Design review of a nanobody against a Pseudomonas NTF2 fold immunity protein

An aspartate on a helix marks the binding site on this NTF2 fold immunity protein from Pseudomonas. In the starting model, the nanobody's CDR2 loop gathers around it, making hydrogen bonds through both backbone and side chain. The site also includes a pair of glutamates and a loop bearing a proline and an asparagine. All structures and binding effects described here are computed predictions, not measurements.

Target sequence: MKTETSKQVLIDFLTRMHHWEDAFYHKQEELDENGEDDSETVKEYKKQLEAIFEEFTINDSKNSERIIDMGCTFPTTYNPNDKIIPVEINDNEAVYLVEQSTGFKSTFRFTLTKSKETWFILKKERLTHNTTWARSTI

Starting nanobody (VHH, 118 residues): EVQLVESGGGLVQPGGSLRLSCTASGMILEILMMGWYRQAPGNQRELAATIYGSGRTEYADSVKGRFTISRDKNTVYLQMNSLKPEDTAVYYCHLYAYLSETSAVDYWGQGTQVTVSS

Here is the predicted structure of the unmutated complex.
């Protein structure tokens, strides 16, 4: 029985990334305040991030940049409370805008694709100040 | 107005099984996450198992293959098999849900003690 939609998958990704970003940011802050080394924490969180990306994104070298540079901000980049606007939804492809409510207040454009009844994020783009879309690290 | 009703838990020998349940009541637009976090004495609360809105699941590495989470409407169940002493903890039902399209809120249960001891 098929139960997932592209919107549910996008929201799951935003939710999972939101919690991962929040946890990693605060754990690093705690270690820094205590003067403690973060190398084991980085290894642990990298493994978690790799698992999220394997589950939610198309395996493409362009989608792997976040795993190499795991920087996090506060407020988080992803938040399920951000406004999600459908642009185009077809049987095998879906496009959504995500408008950040906090932080840099960027507008992202997510393209999702369906493979064997499972939705994956194909790419993420960010609206530039010139009103064009540029590839953005997921 | 949202309330979580937990049941299950208790004392069991190593290798035994327990089943936890948690039901969310109240005005909920959409469930984003529902499952359990656990906290052993002296440790921070950590994720044990959860179901996301799409039906996808996530498990802590330490429980994979032994715990199974499932959902029926606003109730989630955690089947805990092959229990080990290190599973001893208070298990808190966790709900993350939209109350409106841009307002997701966390709710926590009162906690259920699970003790694995010979």
């Amino acid at each position: 029985m098929k139960t997932e939609t592209s919107k549910q998958v996008l929201i799951d990704f935003l939710t999972r990334m939101h919690h991962w970003e929040d946890a990693f940011y605060h754990k690093q802050e705690e270690l820094d305040e205590n003067g403690e080394d973060d190398s084991e924490t980085v290894k642990e969180y990298k493994k978690q991030l790799e698992a999220i990306f394997e589950e939610f994104t198309i395996n493409d070298s362009k989608n792997s940049e976040r795993i190499i540079d795991m920087g996090c901000t506060f407020p988080t980049t992803y938040n399920p409370n951000d406004k999600i606007i459908p642009v185009e939804i077809n049987d095998n492809e879906a496009v959504y805008l995500v408008e950040q409510s906090t932080g840099f207040k960027s507008t992202f454009r997510f393209t999702l694709t369906k493979s064997k009844e499972t939705w994956f994020i194909l790419k993420k783009e960010r609206l530039t100040h010139n009103t064009t879309w540029a590839r953005s690290t997921i | 107005e949202v309330q979580l009703v937990e049941s299950g838990g208790g004392l069991v020998q190593p290798g035994g099984s327990l089943r936890l349940s948690c039901t969310a009541s109240g005005m909920i637009l959409e469930i984003l996450m529902m499952g359990w976090y656990r906290q052993a004495p002296g440790n921070q609360r950590e994720l044990a198992a959860t179901i996301y809105g799409s039906g996808r699941t996530e498990y802590a590495d330490s429980v994979k293959g032994r715990f199974t989470i499932s959902r029926d409407k606003n109730t989630v169940y955690l089947q805990m098999n092959s229990l080990k002493p290190e599973d001893t903890a208070v298990y808190y039902c966790h709900l993350y849900a939209y109350l409106s399209e841009t307002s997701a809120v966390d709710y926590w249960g009162q906690g259920t003690q699970v003790t694995v001891s010979s």

Residues are numbered sequentially along each chain, not by an antibody scheme, and the aspartate is target Asp12. Every mutation is in the binder. Each round is made from, and compared with, the baseline, meaning the best design so far.

Round 1. S54A removes the hydroxyl from CDR2 Ser54, which lies against target Gln8 and hydrogen-bonds to Asp12 through both its backbone and its side chain. The variant is a far poorer predicted binder, and the starting design remains the baseline. The model no longer places the nanobody reliably, so no new contacts can be read. Since alanine differs from serine only by that hydroxyl, the lost side-chain bond to Asp12 is the likely cause.

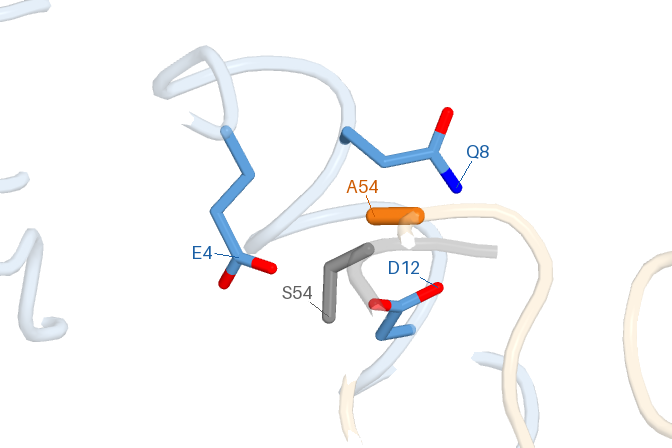
S54A beside target Glu4, Gln8 and Asp12, with the old side chain in gray, the new one in orange and target residues in blue. Each close-up shows one of several predicted models, with close polar atoms joined by dashes; the text counts only contacts that most of the models share.

Round 2. M33T shortens CDR1 Met33, which rests on target Thr15 and His19, while S54Q puts a longer polar side chain in place of the serine bonded to Asp12. The result is a large predicted loss, with no dependable binding geometry, and both mutations are dropped. Glutamine can donate hydrogen bonds but may be too long to make the one serine makes. Its effect cannot be separated from that of M33T.

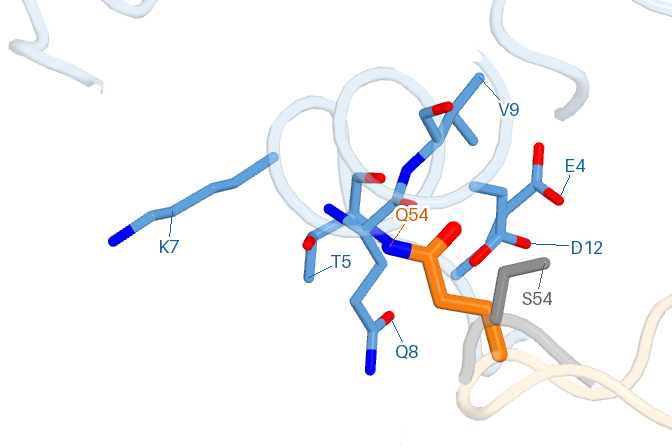
S54Q, overlaid on the baseline pose, with target Glu4, Thr5, Lys7, Gln8, Val9 and Asp12.

Round 3. Y52R replaces the CDR2 tyrosine that lies across target Asp12, Thr15 and Arg16, and S103G trims a CDR3 serine that only grazes target Asn81. Together they are predicted to impair binding severely, and neither is kept. The docking becomes uncertain. An arginine might pair with Asp12, but it also gives up the ring and brings positive charge near Arg16. Glycine may separately loosen CDR3.

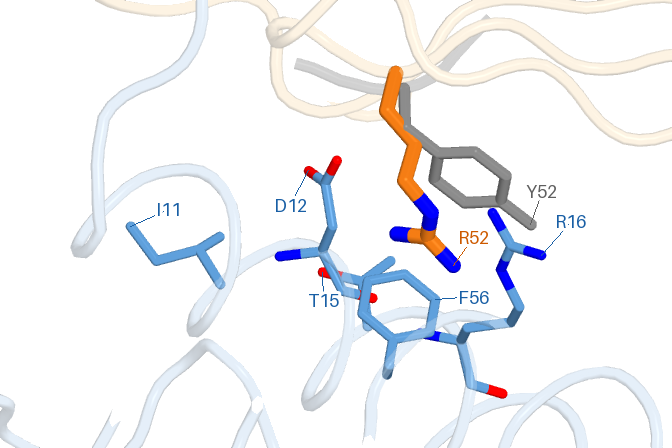
Y52R, overlaid on the baseline pose, with target Ile11, Asp12, Thr15, Arg16 and Phe56.

Round 4. Y52D swaps the same tyrosine for an acid, and R56S shortens CDR2 Arg56. That arginine forms salt bridges with target Glu4 and Glu55, leans on Val9 and Phe56, and hydrogen-bonds to the backbone of Glu55 and Trp119. The pair is predicted to destabilize the complex greatly, so the baseline stands. No trustworthy arrangement emerges. Serine probably cannot span the arginine's network, and an aspartate near target Asp12 may be repelled, so either mutation could be responsible.

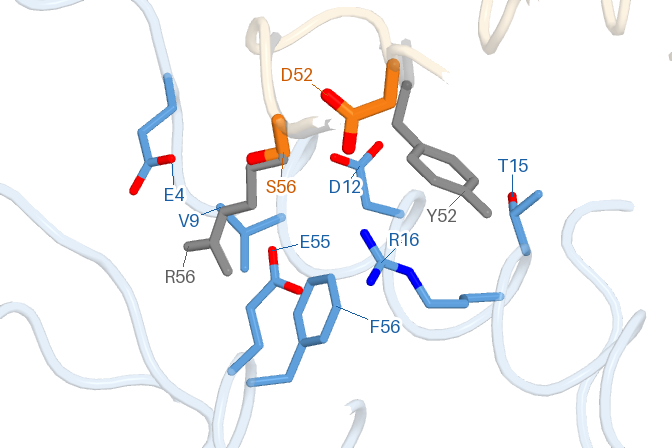
R56S and Y52D, overlaid on the baseline pose, with target Glu4, Val9, Asp12, Thr15, Arg16, Glu55 and Phe56.

Round 5. S54A and R56G remove both the hydroxyl that bonds to target Asp12 and the side chain that bridges Glu4 and Glu55. This is a much poorer predicted binder, lacking a well-defined position on the target, and it is set aside. Because S54A alone already causes a large predicted loss, the round says little about Arg56 itself.

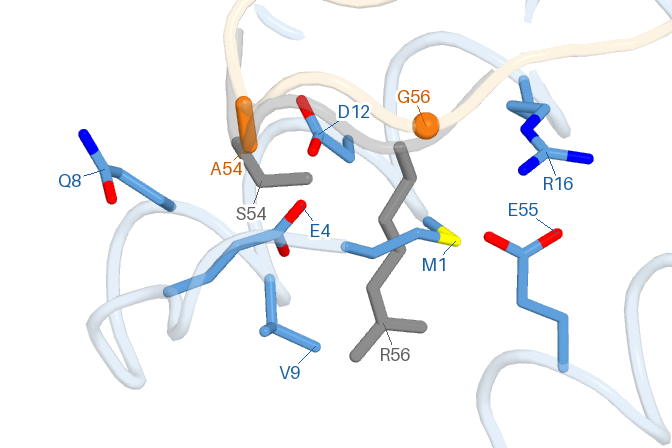
R56G and S54A with target Met1, Glu4, Gln8, Val9, Asp12, Arg16 and Glu55.

Round 6. M33F puts a ring where methionine meets target Thr15 and His19, and R56V puts a short, branched hydrophobe where arginine meets the two glutamates. A large predicted loss follows, and the baseline is unchanged. The modelled complex is too uncertain to inspect. Valine cannot form the salt bridges, and phenylalanine may fit the helix less readily than flexible methionine, but neither is tested alone.

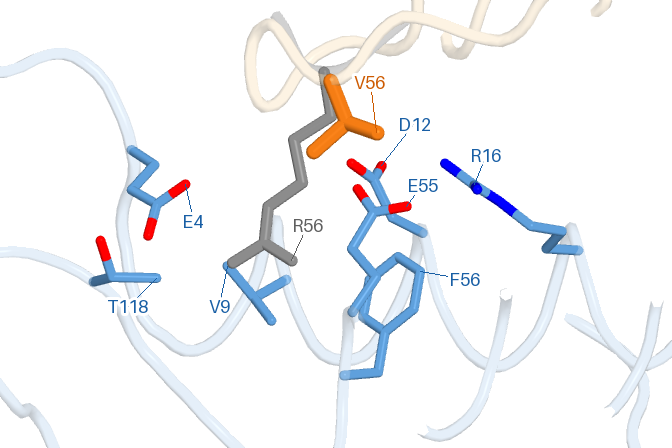
R56V, overlaid on the baseline pose, with target Glu4, Val9, Asp12, Arg16, Glu55, Phe56 and Thr118.

Round 7. S103L places a larger, nonpolar side chain at the CDR3 position that brushes target Asn81. It is predicted to impair binding greatly and is discarded. The nanobody has no reliable placement, and the serine's marginal contact does not explain so large an effect. A change in the shape of CDR3 is one possibility.

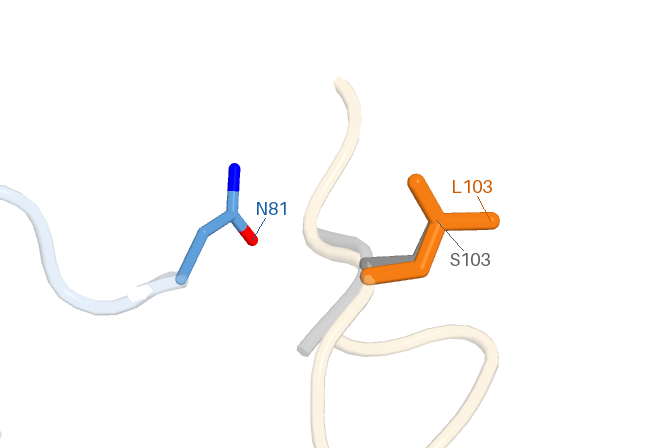
S103L with target Asn81.

Round 8. Y52H offers target Asp12, Thr15 and Arg16 a smaller, more polar ring, while A104Q enlarges a CDR3 alanine whose backbone hydrogen-bonds to target Asn81. The complex is predicted to be strongly destabilized, its geometry is unresolved, and neither mutation goes forward. Histidine may cover the helix less well than tyrosine, or glutamine may disturb the loop near Asn81.

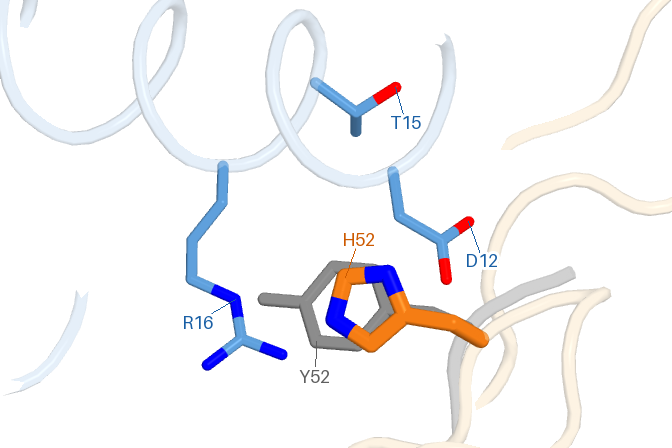
Y52H, overlaid on the baseline pose, with target Asp12, Thr15 and Arg16.

Round 9. Y52K alone exchanges the ring over target Asp12, Thr15 and Arg16 for a flexible, positively charged chain. The predicted loss is large, and tyrosine stays. Although there is no credible complex to examine, this round isolates position 52. Lost ring packing, repulsion from Arg16, or both probably outweigh any attraction to Asp12.

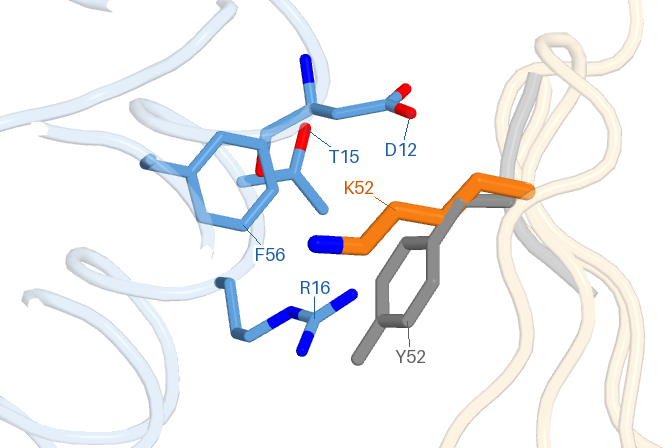
Y52K, overlaid on the baseline pose, with target Asp12, Thr15, Arg16 and Phe56.

Round 10. Y52R replaces that ring again, now with T57I at a CDR2 threonine on the edge of contact with target Arg16. The variant is a far poorer predicted binder and is not retained. Its orientation on the target is unclear. The arginine shared with round 3 is the natural suspect, given the lysine result, though isoleucine may contribute.

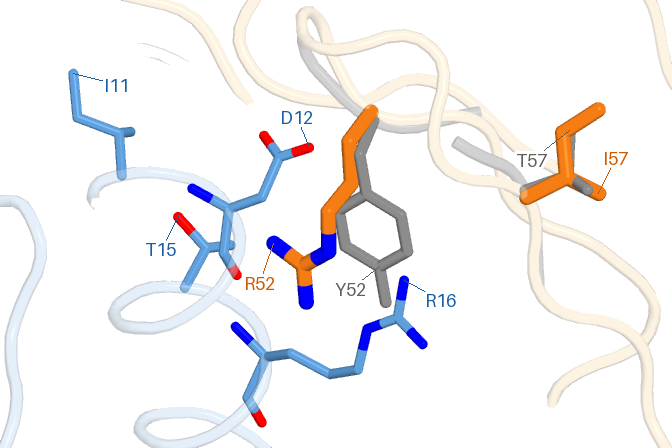
Y52R and T57I, overlaid on the baseline pose, with target Ile11, Asp12, Thr15 and Arg16.

Round 11. T102Q lengthens a CDR3 residue that scarcely reaches target Asn81. It is predicted to improve binding, and the variant becomes the baseline. Gln102 hydrogen-bonds to the backbone of Asn81 and settles against both Asn81 and target Lys83, while binder Tyr52 loses its contact with target Thr15. The extra length probably lets the amide reach a partner that threonine cannot.

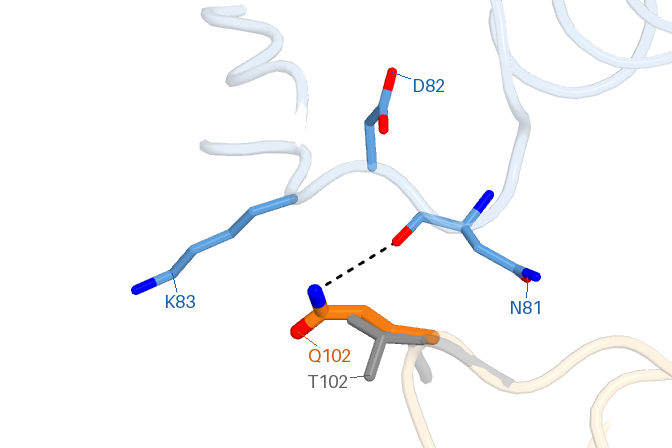
T102Q with target Asn81, Asp82 and Lys83.

Round 12. Y52F and Y96F each remove a hydroxyl and keep a ring. In the baseline, Tyr52 lies on target Asp12 and Arg16, and CDR3 Tyr96 on target Thr15, His19 and Pro80. The outcome is a predicted gain, so both are carried forward with T102Q. Each phenylalanine keeps its predecessor's partners. Elsewhere, binder Ser103 gains a backbone hydrogen bond to target Asn81, and binder Asp106 gains a hydrogen bond to His19. CDR2 loses backbone bonds from Gly53 to target Gln8 and Asp12, and from Ser54 to Asp12. The rings appear sufficient for packing, and a small shift toward CDR3 contacts may explain the gain, but neither mutation can be credited alone.

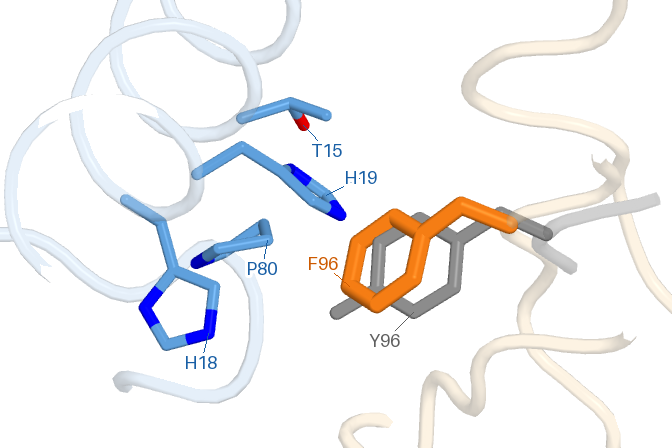
Y96F with target Thr15, His18, His19 and Pro80.

Round 13. G53Y adds a large aromatic side chain at a CDR2 glycine that now only skims target Gln8 and Asp12. The mutation is predicted to stabilize the complex and joins the baseline. Tyr53 lies against target Gln8 and Ile11, and the backbones of binder residues 53 and 54 again hydrogen-bond to Asp12. The ring probably covers helix surface that glycine leaves open, and may help seat the loop on the aspartate.

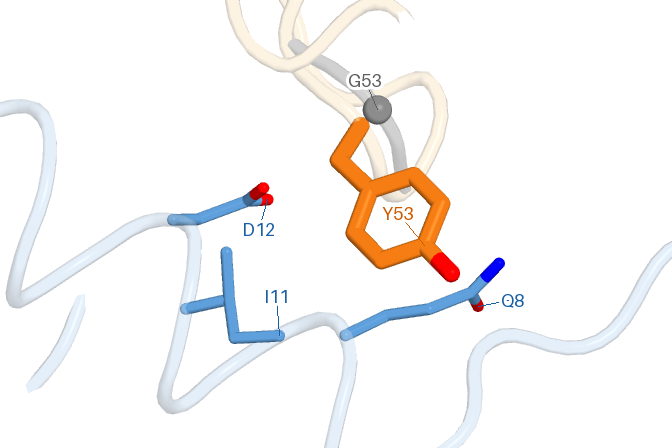
G53Y with target Gln8, Ile11 and Asp12.

Round 14. Y98W enlarges a CDR3 tyrosine that rests on target Pro80 and hydrogen-bonds to its backbone. Q102E turns the amide engaging target Asn81 and Lys83 into an acid. This is a poorer predicted binder, and the round 13 baseline holds. Trp98 contacts target Ile11 and hydrogen-bonds to Asn81, but gives up Pro80. Glu102 hardly meets Asn81 and forms no salt bridge with Lys83. Binder Leu32 also loses its contact with Ile11, and Ser103 its backbone bond to Asn81. Glutamate lacks glutamine's hydrogen-bond donor and tryptophan holds its donor differently from tyrosine, so either could weaken the modelled hold on the target loop.

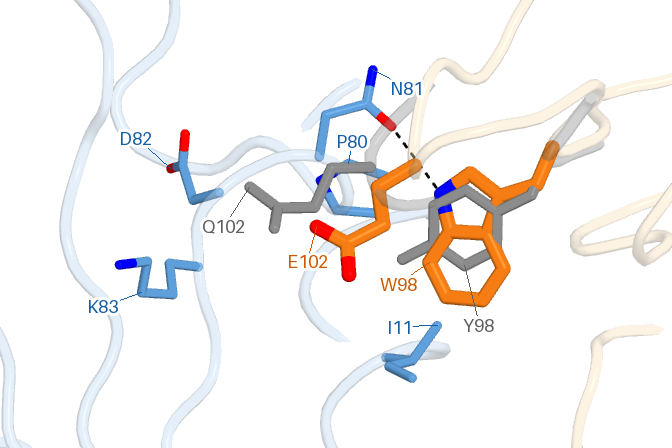
Y98W and Q102E with target Ile11, Pro80, Asn81, Asp82 and Lys83.

Round 15. F52R replaces the phenylalanine lying on target Asp12 and Arg16. Binding is predicted to be severely impaired, and phenylalanine is retained. The model finds no convincing way to seat the variant. Arginine, tested alone here, behaves like lysine in round 9, supporting the inference that this spot suits a neutral ring better than a long positive chain.

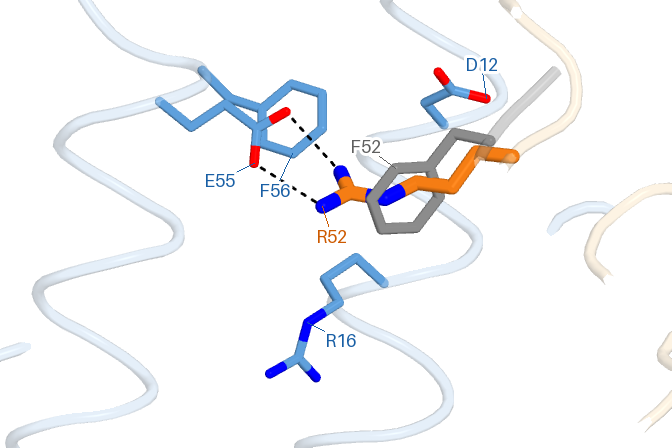
F52R with target Asp12, Arg16, Glu55 and Phe56.

The best design is the round 13 baseline, carrying Y52F, G53Y, Y96F and T102Q. It is a far better predicted binder than the start, and its interface is modelled with confidence.

Final sequence: EVQLVESGGGLVQPGGSLRLSCTASGMILEILMMGWYRQAPGNQRELAATIFYSGRTEYADSVKGRFTISRDKNTVYLQMNSLKPEDTAVYYCHLFAYLSEQSAVDYWGQGTQVTVSS

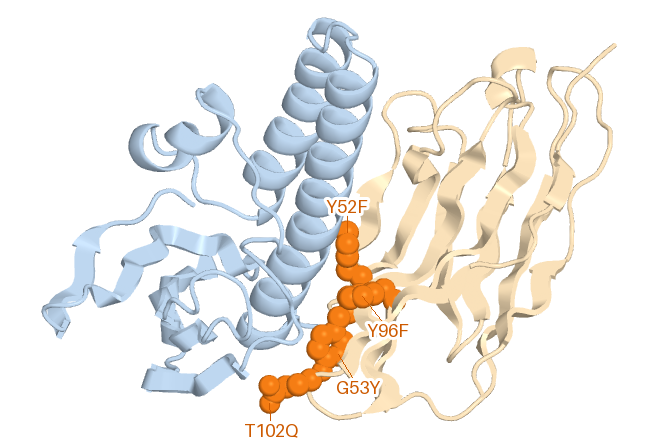
The whole final complex, with the target in pale blue, the binder in pale orange and side chains that differ from the start as orange spheres.

The predictions favor a binder that holds the target's Asp12 helix with CDR2 and its Pro80 to Lys83 stretch with CDR3. In CDR2, that means phenylalanine or tyrosine at 52, a tyrosine at 53 reaching target Gln8 and Ile11, and serine's small hydroxyl at 54 for Asp12. Binder Arg56 complements target Glu4 and Glu55 and is worth keeping, although it is never mutated alone. In CDR3, they favor a ring at 96 over target Thr15, His19 and Pro80, with Tyr98 and Gln102 bonding to the target backbone. Binder Leu32, Met33 and Asp106 add support in the final model, as does a salt bridge from framework Glu58 to target Arg16.

The clearest things to avoid, on these predictions, are positive charge at binder position 52, loss of the hydroxyl at 54 and leucine at 103. Aspartate or histidine at 52, glutamine at 54, replacements at 33, 56 or 104, and tryptophan at 98 with glutamate at 102 are also disfavored, but only on the evidence of paired mutations.